# Reading side-chain swaps in a minibinder against RsfS

How can a small protein cover exposed aromatic and aliphatic side chains while also satisfying the charged and polar groups among them? That is the problem posed by this site on the ribosomal silencing factor RsfS from Leptospira. The structures and binding effects described here are inferred by computation and have not been measured.

Target sequence: MNPTHKQNPSTEDILRIIRDIMTDKKCEEVSILNLESVNSYLSYFVICTVNSAVQANAVAREVRKTLKEYKLSHKETDKTGTSATSGWTLLDFGEIIVHIMTPEKREYYNLDRLWRDAKRIEL

Starting binder, 74 residues: DLPERMYKSMSPKNQKLLESFTRQLAASGGPFTDDDAKILLYVFGLKPASYSKKERKLLKEFFKEMFEKFKAEQ

Every swap is in the binder. Each mutant is built from, and compared with, the best design so far, called the parent.

## 1. F21W

Phe21, in binder helix 2, rests against target Tyr109 and Leu114. What does a larger ring do here?

Prediction: The mutant ranks lower. Trp21 keeps both partners and adds target Leu111, so the contacts alone do not explain the drop. The bulkier ring may fit less comfortably.

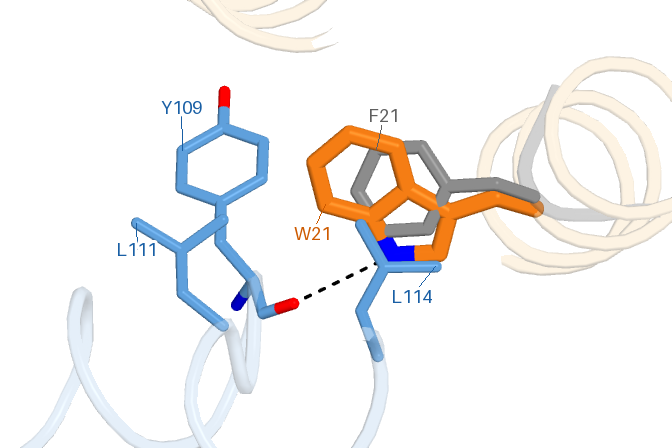
F21W, with the old side chain gray, the new one orange, and target Tyr109, Leu111 and Leu114 blue. Here and below, any dashes link polar atoms that lie close in one sampled model; a bond that most other predictions lack is treated as absent in the text.

## 2. F21V+D36T

Phe21 shares target Tyr109 with Asp36 of binder helix 3, which hydrogen-bonds to it through both backbone and side chain. Can two short, branched residues stand in?

Prediction: Predicted binding is sharply reduced. No reliable bound arrangement emerges, so new contacts cannot be read. Disturbing two partners of the same tyrosine may be too much.

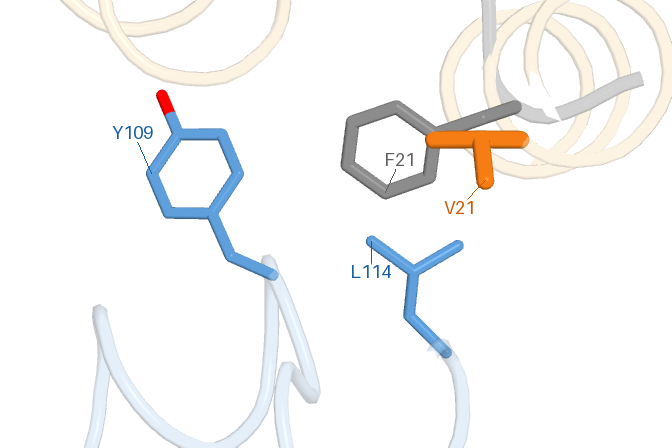
F21V beside target Tyr109 and Leu114.

## 3. D35S+Y42D

In helix 3, binder Asp35 lies against target Trp88 and Tyr109 and forms a salt bridge with Lys105. Binder Tyr42 covers target Leu90, Asp92 and Ile97, hydrogen-bonding to the aspartate. What if both shrink?

Prediction: The pair is computed to be strongly unfavorable. The binder shifts, Ser35 only grazes the target, and Asp42 retains target Leu90 but sits near Asp92. Charge repulsion and the lost salt bridge could both contribute.

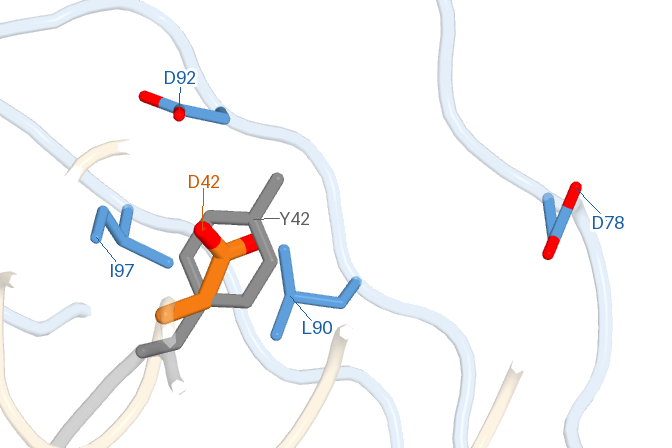
Y42D with target Asp78, Leu90, Asp92 and Ile97.

## 4. I39M

Ile39, in binder helix 3, nestles among target Trp88, Tyr109 and Leu111. How does an unbranched side chain fare?

Prediction: Predicted binding is improved, and I39M enters the parent. Met39 meets the same residues, while binder Asp35 trades target Tyr109 for Gly81. Flexible methionine may settle more easily between the rings.

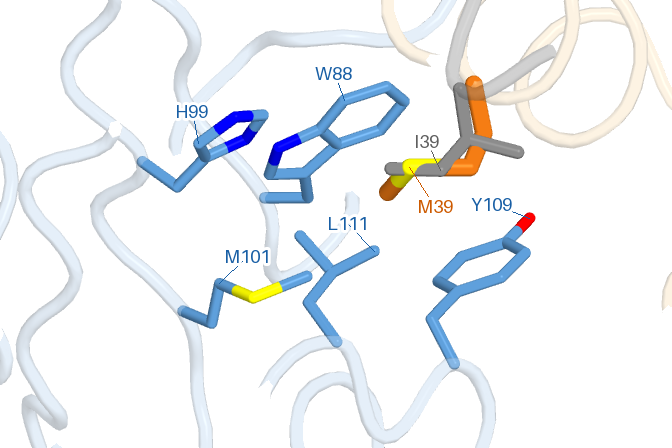
I39M among target Trp88, His99, Met101, Tyr109 and Leu111.

## 5. L17G+K60A

Binder Leu17, in helix 2, contacts target Leu114 and Trp115. Binder Lys60, in helix 4, pairs with target Asp78. What follows from trimming both?

Prediction: The swaps are expected to reduce affinity. Neither new residue holds a lasting contact. Lost nonpolar burial, a lost salt bridge and glycine's poor helix propensity are all plausible causes.

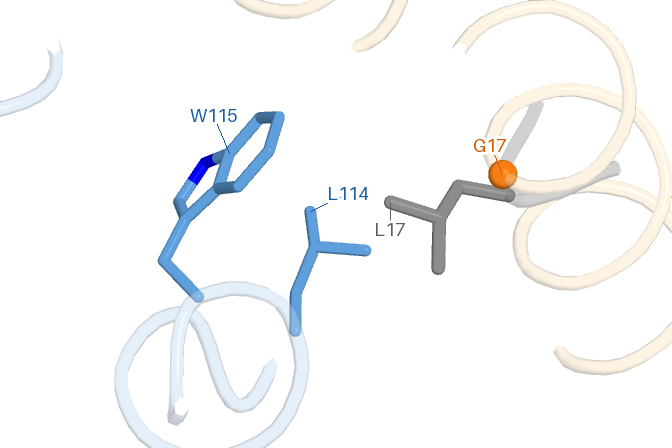
L17G opposite target Leu114 and Trp115.

## 6. T33V+M39I

Thr33, in a binder loop, brushes target Tyr109, and binder Met39 sits among target Trp88, Tyr109 and Leu111. How do valine and a return to isoleucine compare?

Prediction: This mutant is inferior by the score. Val33 has no consistent partner, and Ile39 keeps the same neighbors. Given mutant 4, undoing the methionine probably explains at least part of the loss.

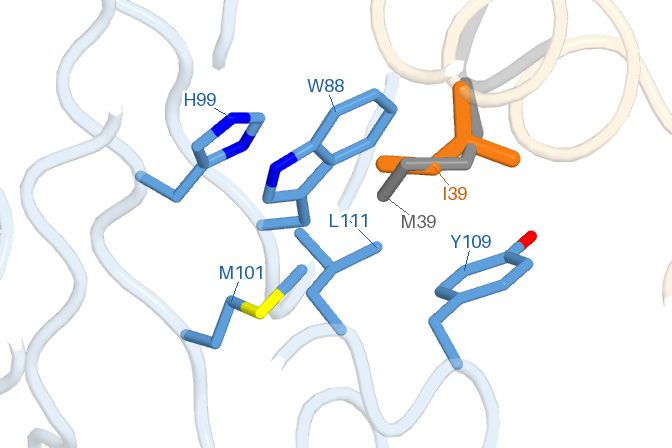
M39I among target Trp88, His99, Met101, Tyr109 and Leu111.

## 7. V43W+R56W

Val43, in binder helix 3, touches target Phe45 and Trp115. Arg56, in binder helix 4, lies along target Thr77 and hydrogen-bonds to its backbone. What do two tryptophans bring?

Prediction: Together they rank lower. Trp43 adds target Leu111 and Leu114, but Trp56 finds no stable partner, and binder Asp35 loses its salt bridge. The polar losses may outweigh the extra packing.

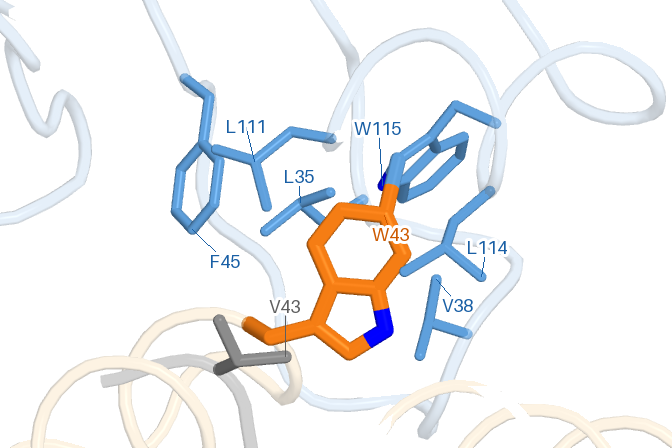
V43W with target Phe45, Leu111, Leu114 and Trp115.

## 8. L46M

Leu46, in a binder loop, leans on target Tyr41. Does methionine make a difference here?

Prediction: Predicted binding is essentially unchanged, and the parent stays. Met46 leans on the same ring, suggesting little preference between these side chains.

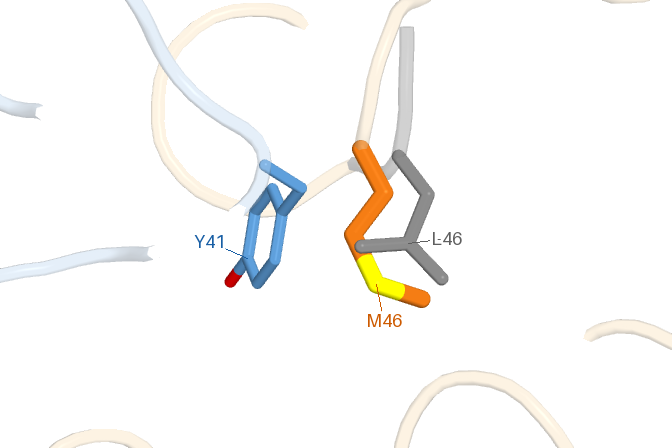
L46M next to target Tyr41.

## 9. D34E+R56K

Asp34, in binder helix 3, touches target Thr80, while binder Arg56 engages target Thr77 in the same loop. What happens when charges stay but shapes change?

Prediction: The combination is computed to be unfavorable. Neither replacement stays in contact, and binder Lys38 loses hydrogen bonds to target Asp78 and Thr82. Reach and geometry seem to matter beyond charge.

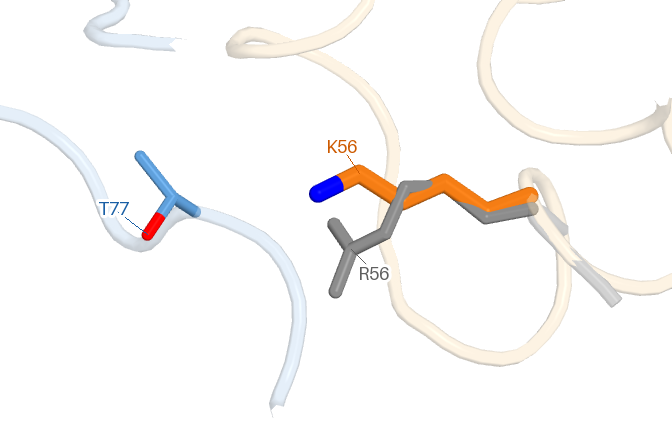
R56K near target Thr77.

## 10. D35N+D36L

Binder Asp35 contacts target Gly81 and Trp88 and pairs with Lys105, while binder Asp36 hydrogen-bonds to target Tyr109. What if both become neutral?

Prediction: The mutant ranks far lower. Asn35 keeps only target Trp88, and Leu36 scarcely reaches the tyrosine. Losing the salt bridge and hydrogen bonds together is the likely cost.

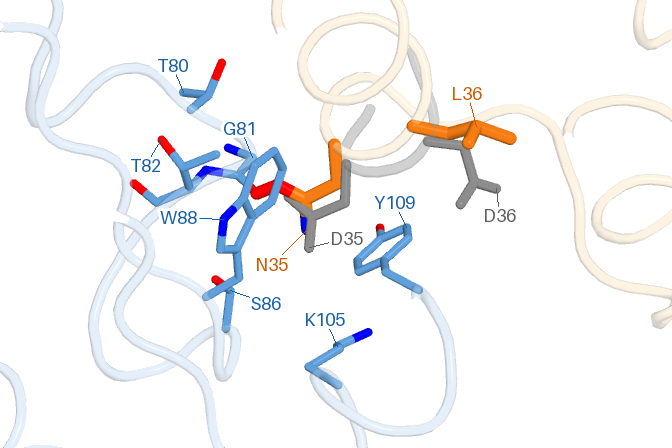
D35N+D36L with target Gly81, Trp88, Lys105 and Tyr109.

## 11. D35N+Y42G

Binder Asp35 supplies the bridge to target Lys105. Binder Tyr42 covers target Leu90 and Ile97 and hydrogen-bonds to Thr77 and Asp92. How do an amide and a glycine perform?

Prediction: A large reduction in affinity is expected. The binder moves, and both new residues merely skim the surface. The original pair probably helps hold helix 3 in place.

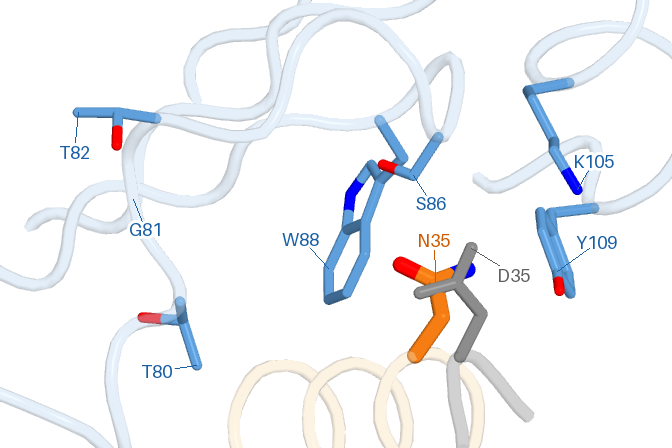
D35N with target Ser86, Trp88, Lys105 and Tyr109.

## 12. N14F+D35L

Asn14, in binder helix 2, hydrogen-bonds to the backbone of target Val38, and binder Asp35 pairs with target Lys105. Can nonpolar packing replace these links?

Prediction: Predicted binding is reduced. Phe14 meets target Asn39 and Trp115, and Leu35 meets target Trp88, Lys105 and Tyr109. This packing apparently does not repay the lost polar interactions.

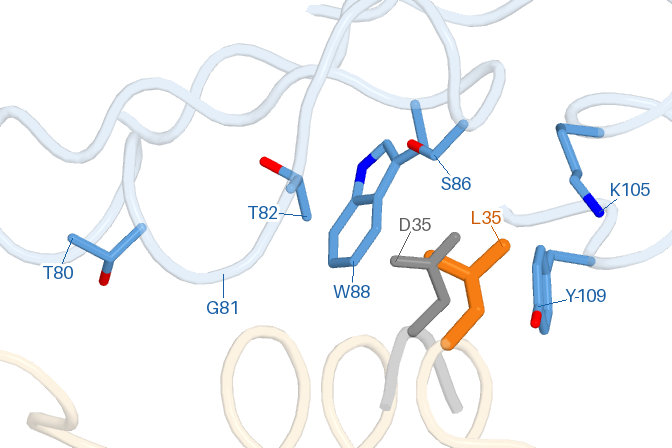
D35L facing target Trp88, Lys105 and Tyr109.

## 13. L25G

Leu25, in binder helix 2, lies across target Tyr108 and Tyr109. What does removing its side chain do?

Prediction: The result is far inferior by the score. Gly25 makes no lasting contact, and binder Ser28 also leaves target Tyr108. The leucine probably shields both rings, though glycine may also loosen the helix.

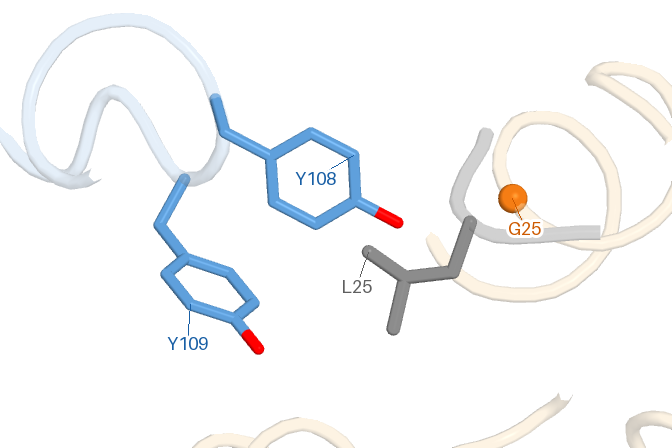
L25G opposite target Tyr108 and Tyr109.

## 14. Q24R+K38T

Gln24, in binder helix 2, hydrogen-bonds to the backbone of target Tyr108. Lys38, in binder helix 3, touches target Trp88 and hydrogen-bonds to Thr82 and the Asp78 backbone. What if the positive charge changes helices?

Prediction: The pair is expected to enhance affinity, and both swaps are carried forward. Arg24 bonds to the backbones of target Tyr108 and Tyr109, while Thr38 keeps target Trp88. Binder Asp34 gains a hydrogen bond to target Thr80, and binder Arg56 a salt bridge to target Asp78. Arginine's extra donors, the rearranged loop contacts or both may be responsible.

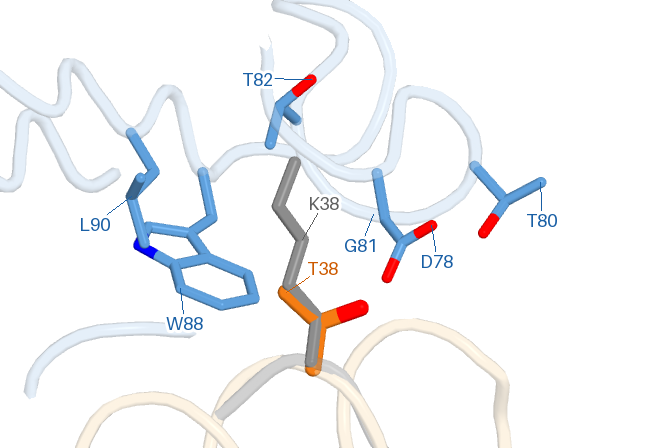
K38T with target Asp78, Thr80, Thr82 and Trp88.

## 15. M10L+L46G

Both positions lie in binder loops: Met10 has no regular target partner, and Leu46 rests on target Tyr41. How do leucine and glycine fare in their places?

Prediction: The mutant ranks higher and becomes the parent. Leu10 only brushes target Tyr41, and Gly46 grazes target Tyr41 and Leu42. These contacts do not explain the gain, although glycine might relax its loop.

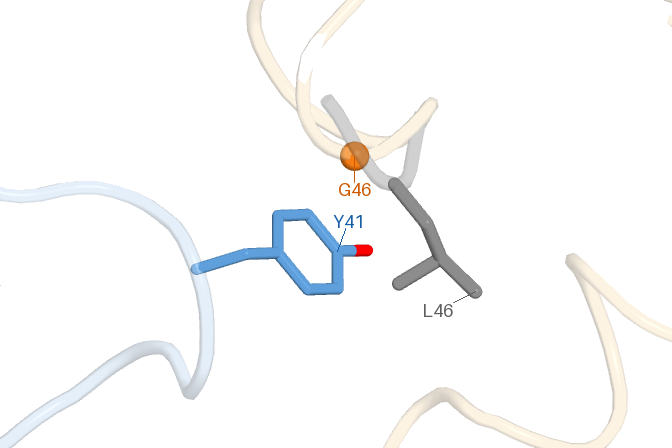
L46G next to target Tyr41.

## 16. M39Y+Y42L

Binder Met39 now touches target Trp88, His99, Tyr109 and Leu111. Binder Tyr42 covers target Leu90 and Ile97 and bonds to Asp92. What if the aromatic ring moves one helical turn?

Prediction: Predicted binding is greatly reduced. Tyr39 gains target Leu114 and a bond to the Tyr109 backbone but loses His99. Leu42 touches target Phe45 and Ile97, giving up Leu90 and Asp92. Crowding at 39 or the missing hydroxyl at 42 could be to blame.

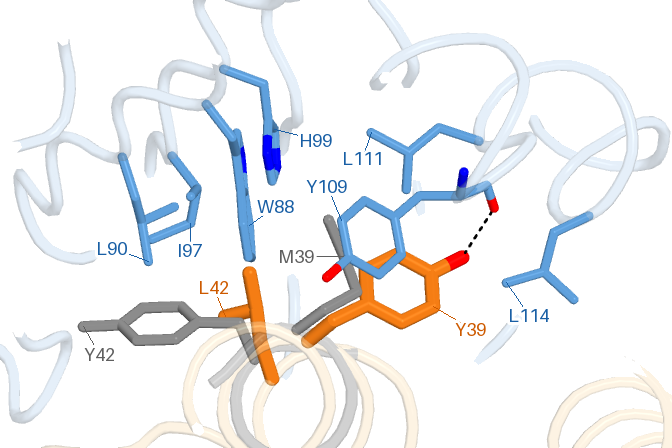
M39Y+Y42L with target Trp88, Leu90, Ile97, His99 and Tyr109.

## 17. L25K

Binder Leu25 still spans target Tyr108 and Tyr109. Does a long chain with a charged tip suit these rings?

Prediction: The swap is computed to be highly unfavorable. Lys25 hydrogen-bonds to target Tyr108 but no longer covers either ring, and other helix 2 contacts fall away. Together with L25G, this suggests a need for nonpolar bulk.

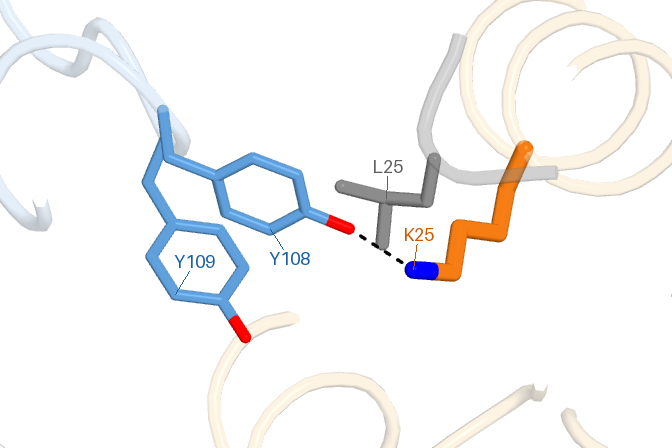
L25K beside target Tyr108 and Tyr109.

## What the target asks of a binder

The best design is mutant 15, which carries M10L+Q24R+K38T+I39M+L46G. It ranks far higher than the start, and its interface is predicted with confidence.

Final sequence: DLPERMYKSLSPKNQKLLESFTRRLAASGGPFTDDDATMLLYVFGGKPASYSKKERKLLKEFFKEMFEKFKAEQ

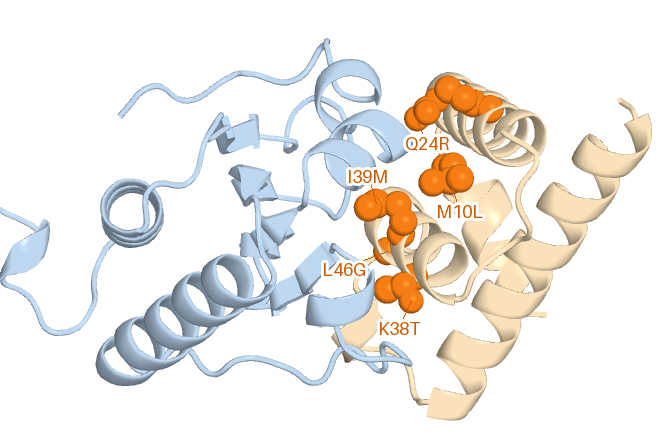
The final complex, with the target pale blue, the binder pale orange and side chains that differ from the start as orange spheres.

The predictions favor an interface carried by binder helices 2 and 3, with nonpolar side chains fitted around target Trp88, Tyr108, Tyr109 and Leu114. Single swaps give the clearest preferences: leucine at binder position 25, phenylalanine over tryptophan at 21, and methionine over isoleucine at 39. Binder Leu17 and Val43 extend this surface to target Trp115.

Paired swaps, whose individual shares remain uncertain, support keeping binder Asp35 for target Lys105, binder Asp36 for target Tyr109, and binder Tyr42 for target Asp92. They also favor the binder combinations Arg24 with Thr38, Asp34 with Arg56, and Leu10 with Gly46.

The predictions argue against stripping the contact helices down to glycine, placing a charge at binder position 25, setting an acid beside target Asp92, or adding bulk at the expense of well-placed polar links.